Scientist: What is the target, and what are we starting from?

Colleague: The target is a STAS domain-containing protein from Streptomyces, and the chain used may be one domain of it. STAS domains are best known from bacterial proteins that regulate sigma factors. The binder is a 63-residue minibinder.

Scientist: Here are the two chains, each numbered from its first residue.
Target sequence: MESPKVTVRSDADGVYVVSCAGEFDQDTIGELGTICARLDSGAKLLVLDVKNVAFADSSFLNTLIRLRNTRPLVLEGPLPDQLSRLLTLTGALGLFEMRDDDAQAS
Starting binder: PYFRLNLIKKLFYEFYKANPGKSEDEIIDEFLEKYKGELFDPEHREEDRRIVRSIARDVLRSL

The predicted pose of the binder on its target:
Amino acid sequence: MESPKVTVRSDADGVYVVSCAGEFDQDTIGELGTICARLDSGAKLLVLDVKNVAFADSSFLNTLIRLRNTRPLVLEGPLPDQLSRLLTLTGALGLFEMRDDDAQAS
Amino acid sequence: PYFRLNLIKKLFYEFYKANPGKSEDEIIDEFLEKYKGELFDPEHREEDRRIVRSIARDVLRSL
Repeated sequence: MESPKVTVRSDADGVYVVSCAGEFDQDTIGELGTICARLDSGAKLLVLDVKNVAFADSSFLNTLIRLRNTRPLVLEGPLPDQLSRLLTLTGALGLFEMRDDDAQAS
Repeated sequence: PYFRLNLIKKLFYEFYKANPGKSEDEIIDEFLEKYKGELFDPEHREEDRRIVRSIARDVLRSL
């Protein structure tokens, strides 16, 4: 099993970037939720960088929805194909504001 | 918004109950075939299979 990695950096006043890499499922998602909860009092915007997520399941989606409901949240892509399929298949794609880290598609 | 996820979970649970004695992998493959072209995209079968497998595990752990 590939261990997931979650790192946090401050990008600007009140903007935190949380980078997710690896495989996220019910057994590994708890750390992401805990890390994000510790940022909540000081964060004006949470940016979740998902470009390196290798696998995500319904528990990952539930965590994203909870974060979206409790604070301003933006997903930074490009979305990996598997994550894009998860959001499309479940009907959740339109819930999230998206941002690319490069203007390659513009 | 994530209404379709709950639908997939419900359909999988009912399909699982209707197929006692089959392995999880057999049930998952048959579930994908039953709903191909409706819920699942034949051109993304391996991706959809992995997603359904994770949903199945969530459903079965909740029992």

Colleague: The structures and binding effects we discuss are all computed, and only experiments could confirm them.

Scientist: What does the site look like?

Colleague: It mixes greasy and charged ground. Target Leu61, Ile65, Leu86, Leu89, Ala92 and Leu95 offer hydrophobic surface, with Phe55 as an aromatic neighbor. Target Glu23, Asp25, Asp57 and Asp81 are acidic, and Arg85 is basic. In the starting model, the binder's first helix lies near target Ser58, Leu89 and Thr90, while its third helix runs past Arg85, Leu86, Phe55 and Glu23.

Scientist: Take the first variant: lysine in place of Arg4 on helix 1, together with asparagine in place of Ser54 on helix 3. What happens?

Colleague: It is predicted to bind worse, so the starting design stays the current lead. There, Arg4 rests against target Thr90, and Ser54 sits against Phe55 and Asp57. Neither new side chain is placed reliably in the model. Lysine keeps the positive charge, so charge alone doesn't account for the loss, and the pair can't be separated.

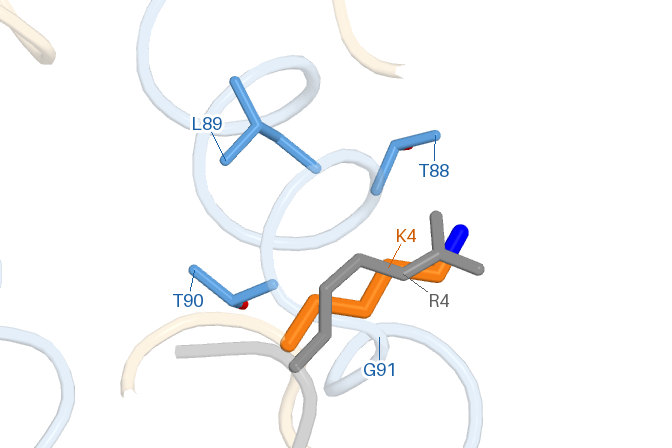
Lysine in place of binder Arg4 near target Thr88, Leu89, Thr90 and Gly91, with the old side chain gray, the new one orange and the target's residues blue. These views use one predicted model apiece and draw its polar contacts as dashes; some don't hold up in repeat predictions, and the text doesn't count them.

Scientist: Next, a double replacement on helix 3: tryptophan in place of Arg50 and serine in place of Ile51.

Colleague: Predicted to be harmless, with no real change, so neither is carried forward. Arg50 forms a salt bridge with target Glu23 and lies on Phe55. Tryptophan gives up the salt bridge, keeps Phe55 and adds Gln82. Ile51 touches Arg85, Leu86 and Leu89, but serine reaches only Leu86. Elsewhere, binder Glu47 gains contact with Gln82 and Asp48 with Leu89. Perhaps the large aromatic ring offsets what is lost, though the pair doesn't tell us how much each replacement contributes.

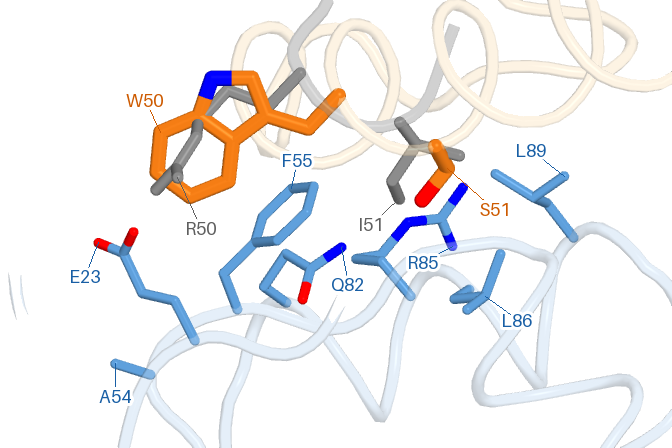
Tryptophan in place of binder Arg50 and serine in place of Ile51, shown with target Glu23, Ala54, Phe55, Gln82, Arg85, Leu86 and Leu89.

Scientist: What about lysine in place of Ile51, alone?

Colleague: A predicted loss. Ile51 lies against target Arg85, Leu86 and Leu89 in the current lead, and the model gives no dependable position for the lysine. A likely reason is charge: lysine would bring a second positive group close to Arg85.

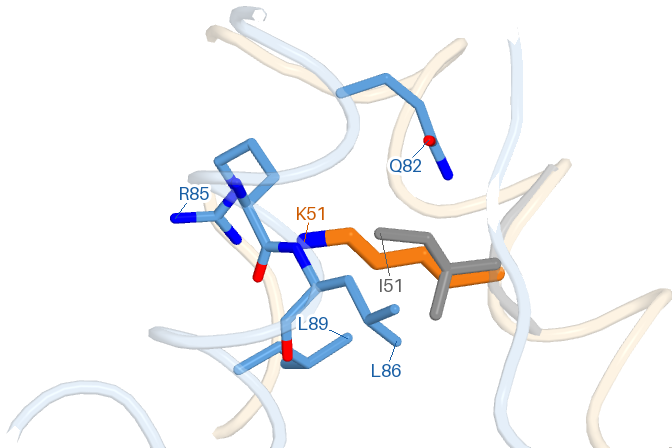
Lysine in place of binder Ile51, laid onto the earlier design's pose, with target Gln82, Arg85, Leu86 and Leu89.

Scientist: Back to helix 1, with glutamate in place of Arg4.

Colleague: That is predicted to be harmful, and Arg4 stays. The arginine's one listed contact is with target Thr90, and glutamate's placement is too uncertain to read. The replacement reverses the charge and shortens the side chain, but the contacts don't show which matters.

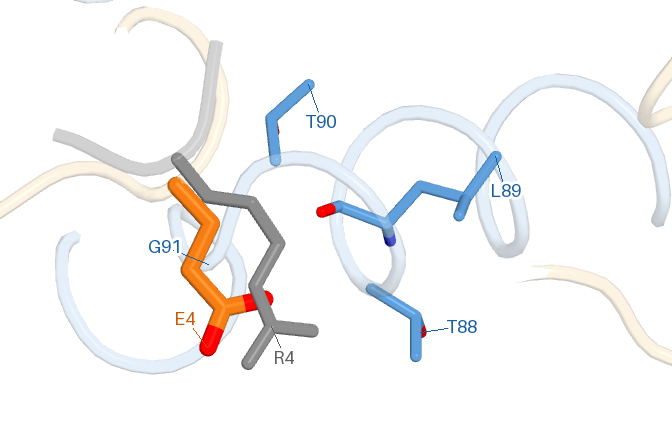
Glutamate in place of binder Arg4, with target Thr88, Leu89, Thr90 and Gly91.

Scientist: And tyrosine in place of Arg50?

Colleague: It makes no clear difference in the predictions, so the current lead is unchanged. Tyrosine loses the salt bridge to target Glu23 but stays against Phe55 and adds Asp57. Contact between aromatic rings may make up for the missing charge pair, as it may have done for tryptophan.

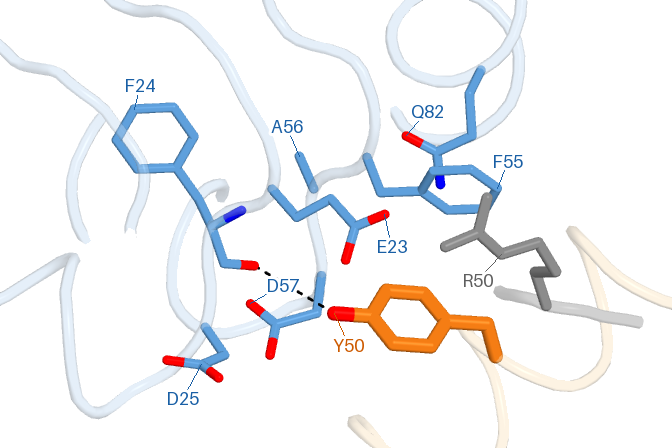
Tyrosine in place of binder Arg50, with target Glu23, Phe24, Asp25, Phe55, Ala56, Asp57 and Gln82.

Scientist: Does tyrosine work in place of Arg4?

Colleague: It is predicted to bind worse than the current lead. The arginine's contact with target Thr90 has no trustworthy counterpart in the variant's model. Tyrosine is bulky but lacks the positive charge, which may count against it. The contacts alone don't settle the matter.

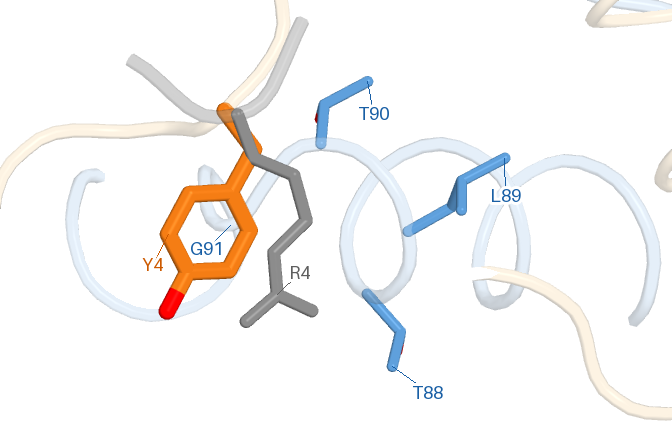
Tyrosine in place of binder Arg4, with target Thr88, Leu89, Thr90 and Gly91.

Scientist: Now the very start of the chain: leucine in place of Pro1.

Colleague: No meaningful change is predicted, and proline is kept. Pro1 only grazes target Gly91, and leucine finds no lasting contact of its own. With so little touching before or after, a neutral result is unsurprising.

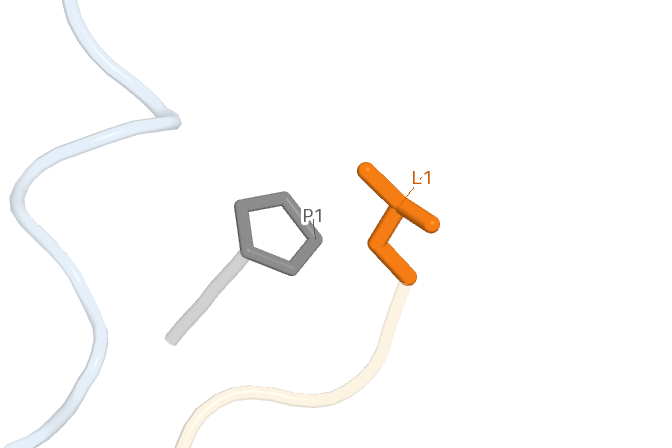
Leucine in place of binder Pro1, with the old binder laid onto the new pose and no target residue close enough to be drawn.

Scientist: The next variant has two replacements: valine in place of Ile8 on helix 1 and lysine in place of Glu47 on helix 3.

Colleague: Together they are predicted to be harmful, so both are dropped. Ile8 sits on target Leu89. Glu47 lies against Arg85, though it also has Asp81, another acid, nearby. Neither new side chain has a reliable position. Lysine may be repelled by Arg85, but valine is also smaller than isoleucine, and this variant can't apportion the loss.

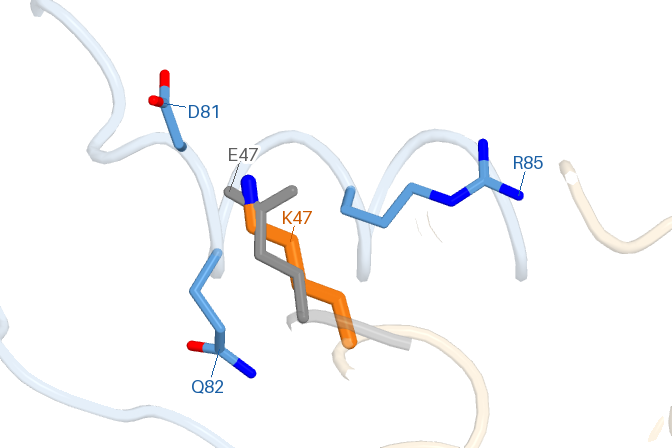
Lysine in place of binder Glu47, with target Asp81, Gln82 and Arg85.

Scientist: Another pair, near the start of the binder: leucine in place of Tyr2 and phenylalanine in place of Leu5.

Colleague: This variant is predicted to bind better, and both replacements carry forward into a new current lead. Tyr2 makes only glancing contact with target Thr90 and Leu95, whereas Leu2 settles against Ile65, Ala92 and Leu95. Leu5 touches Ser58 and Thr90. Phe5 keeps both, adds Leu61, and has a backbone-to-backbone hydrogen bond with Thr90. Arg4 also gains contact with Leu89. More hydrophobic contact is the probable reason, but the two replacements share the credit.

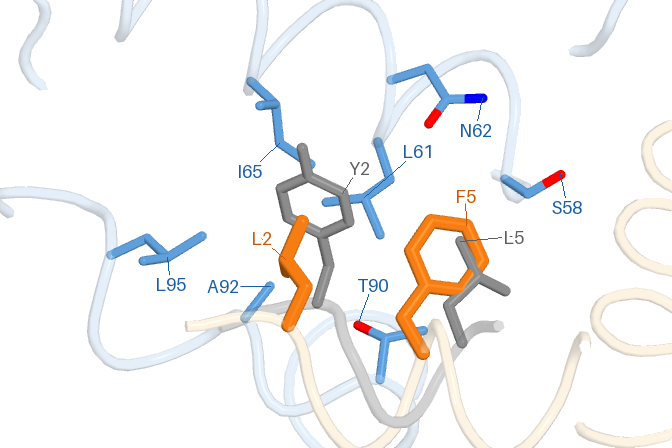
Phenylalanine in place of binder Leu5 and leucine in place of Tyr2, with target Ser58, Leu61, Asn62, Ile65, Thr90, Ala92 and Leu95.

Scientist: On that lead, what does tyrosine do in place of Ile8?

Colleague: There is a predicted loss, so Ile8 remains. It rests on target Leu89, and the tyrosine can't be placed with confidence. The larger, more polar side chain may not suit the space isoleucine fills.

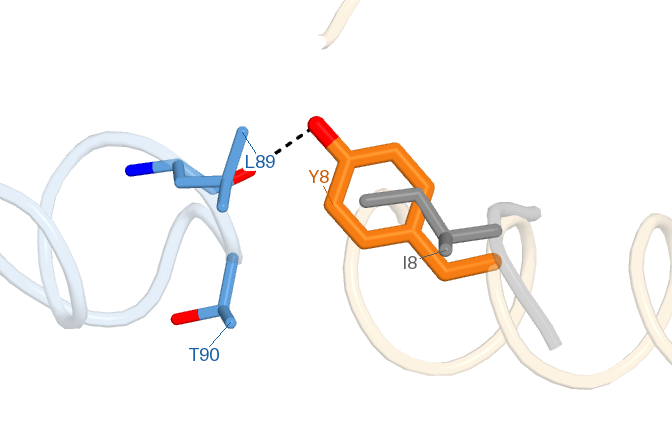
Tyrosine in place of binder Ile8, with target Leu89 and Thr90.

Scientist: Then try the smaller option, valine in place of Ile8, this time by itself.

Colleague: This one is also predicted to bind worse. Valine makes only faint contact with target Leu89, where isoleucine sits firmly. Binder Pro1 loses Leu95 too, while Asp48 picks up Leu89. The likeliest reason is size: valine is a little too small to cover the leucine.

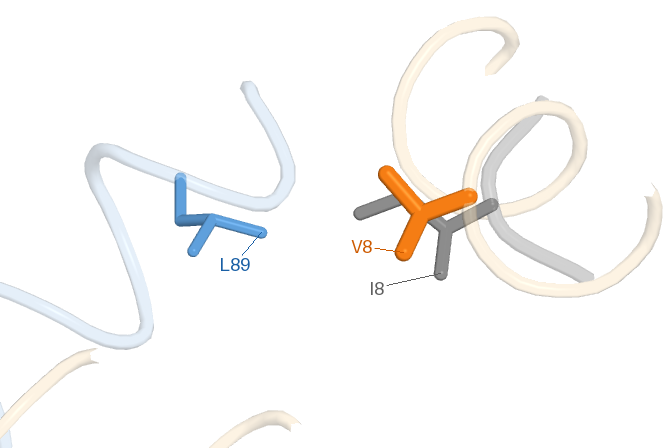
Valine in place of binder Ile8, with target Leu89.

Scientist: Does tyrosine in place of Arg4 fare any differently on this lead?

Colleague: It brings a large predicted loss, heavier than on the starting design. Arg4 now has more to lose: its side chain hydrogen-bonds to the backbone of target Thr88 and lies against Leu89 and Thr90. No dependable position emerges for tyrosine. The loss of those arginine contacts probably explains the bigger penalty.

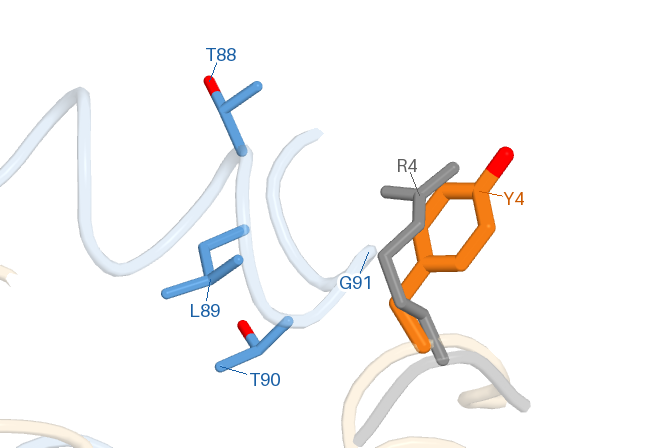
Tyrosine in place of binder Arg4 in the lead carrying Leu2 and Phe5, with target Thr88, Leu89, Thr90 and Gly91.

Scientist: Consider a subtle swap on helix 3, leucine in place of Ile51.

Colleague: A predicted gain, so Leu51 joins Leu2 and Phe5 in the current lead. Ile51 touches target Leu86 and Leu89. Leucine keeps Leu86 and trades Leu89 for Asp57 and Ser58. Binder Glu47 now forms a salt bridge with Arg85, though Phe40 gives up its contact with Leu89. Leucine has the same size and greasiness as isoleucine but a different shape, which may fit better here.

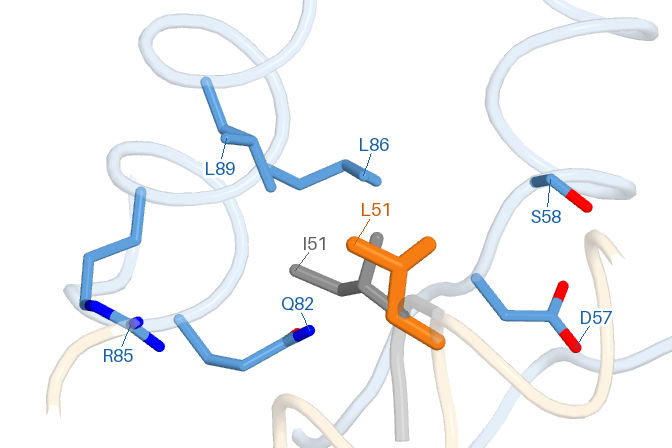
Leucine in place of binder Ile51, with target Asp57, Ser58, Gln82, Arg85, Leu86 and Leu89.

Scientist: Now valine in place of Phe40, in a loop, with alanine in place of Ile55 on helix 3.

Colleague: The pair is predicted to bind far worse, and neither is kept. That is more than the contacts explain: Phe40 only brushes target Leu89, and Ile55 only brushes Ser58. Both replacements remove hydrophobic bulk, and neither new side chain is placed reliably. Which one does the damage remains open.

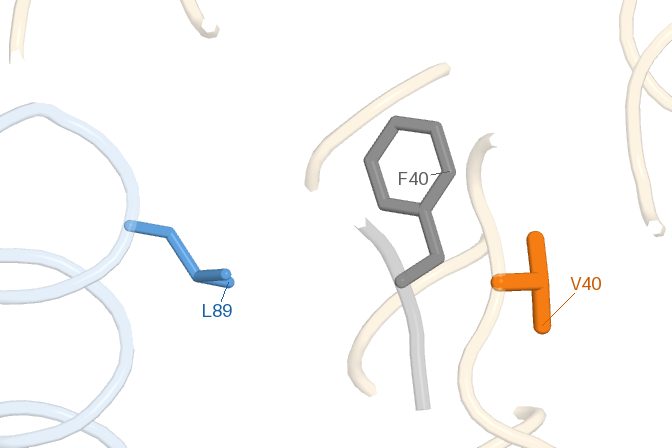
Valine in place of binder Phe40, with target Leu89.

Scientist: What does serine do in place of Pro1?

Colleague: It gives a large predicted gain, and Ser1 enters the current lead. Pro1 has only light contact with target Thr90, Gly91, Ala92 and Leu95. Ser1 instead forms a backbone-to-backbone hydrogen bond with Gly91. On helix 3, the backbone of Ser54 now hydrogen-bonds to Ser58, and Asp58 hydrogen-bonds to Asn62. A small, polar residue may simply suit this chain end, whereas leucine there brought no benefit on the starting design.

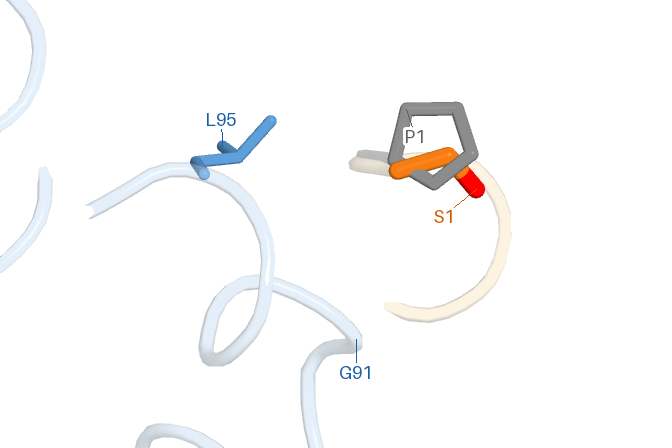
Serine in place of binder Pro1, with target Gly91 and Leu95.

Scientist: Is tyrosine in place of Arg50 still tolerated on this lead?

Colleague: No, it is now predicted to bind far worse. Arg50 has salt bridges to both target Glu23 and Asp25 here, besides its contact with Phe55. Tyrosine has no charge to replace them, and its position is uncertain. The same replacement was neutral on the starting design, where only Glu23 was paired, so the added charge pairing may be what raises the cost.

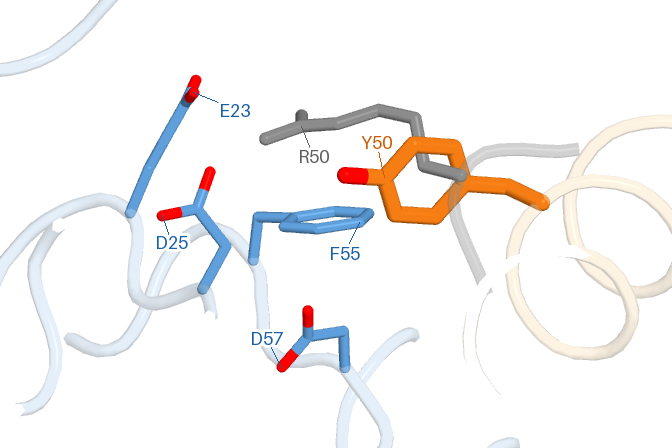
Tyrosine in place of binder Arg50 in the lead carrying Ser1, with target Glu23, Asp25, Phe55 and Asp57.

Scientist: One more pair: alanine in place of Arg4 and glutamine in place of Asp58.

Colleague: A large predicted loss, so both original residues stay. Arg4's side chain hydrogen-bonds to the backbone of target Leu89 and lies against Thr90 and Gly91; alanine keeps only Thr90. Asp58 hydrogen-bonds to Asn62, but glutamine just skims Ser58 and Asn62. The bond from Ser54's backbone to Ser58 disappears as well. Lost polar contacts are a reasonable explanation, though the two replacements can't be told apart.

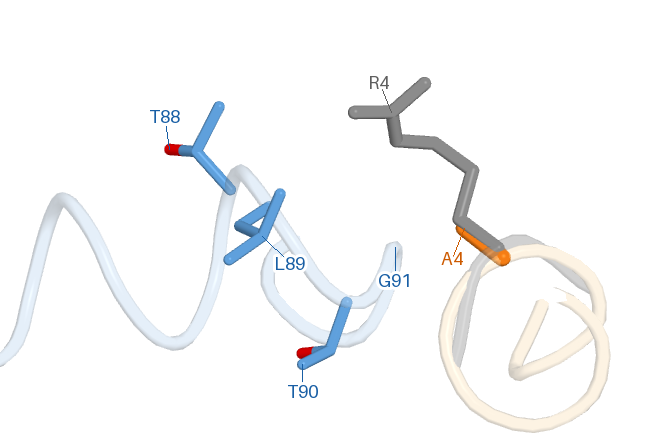
Alanine in place of binder Arg4, with target Thr88, Leu89, Thr90 and Gly91.

Scientist: So where does that leave us?

Colleague: The best design overall is the lead with Ser1, Leu2, Phe5 and Leu51. It is predicted to bind far better than the start, and its modelled interface is confident.
Best design: SLFRFNLIKKLFYEFYKANPGKSEDEIIDEFLEKYKGELFDPEHREEDRRLVRSIARDVLRSL

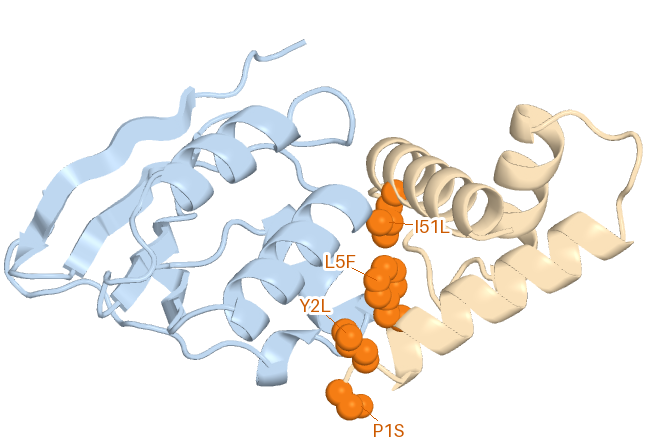
The whole complex, with the target pale blue, the binder pale orange, and the side chains that differ from the start shown as orange spheres.

Scientist: What does this target want from a binder?

Colleague: The predictions favor a greasy first helix and a charged third helix. At the start of the chain, a small serine at position 1 allows a backbone bond to target Gly91. Leucine at 2 and phenylalanine at 5 cover the hydrophobic patch around Leu61, Ile65, Ala92 and Leu95, though they were only tested together. Position 8 wants isoleucine against Leu89, since both valine and tyrosine lose there.

Scientist: And the polar positions?

Colleague: Keep arginine at 4. Every replacement tried there is predicted to be harmful, although lysine and alanine each came with a second change. Arginine at 50 suits acidic Glu23 and Asp25; aromatic residues pass on the starting design, but tyrosine costs a lot once both salt bridges are present. Glu47 and Asp48 pair with basic Arg85, so acids make sense there. Asp58 and Ser54 add hydrogen bonds to Asn62 and Ser58, but their replacements were never tested alone.

Scientist: What should a designer avoid?

Colleague: Avoid lysine at 51, beside Arg85; leucine is the favored choice there. Lysine at 47 is suspect for the same reason, though it was only tried alongside valine at 8. Be wary of trimming Phe40 and Ile55 together, even though they hardly touch the target.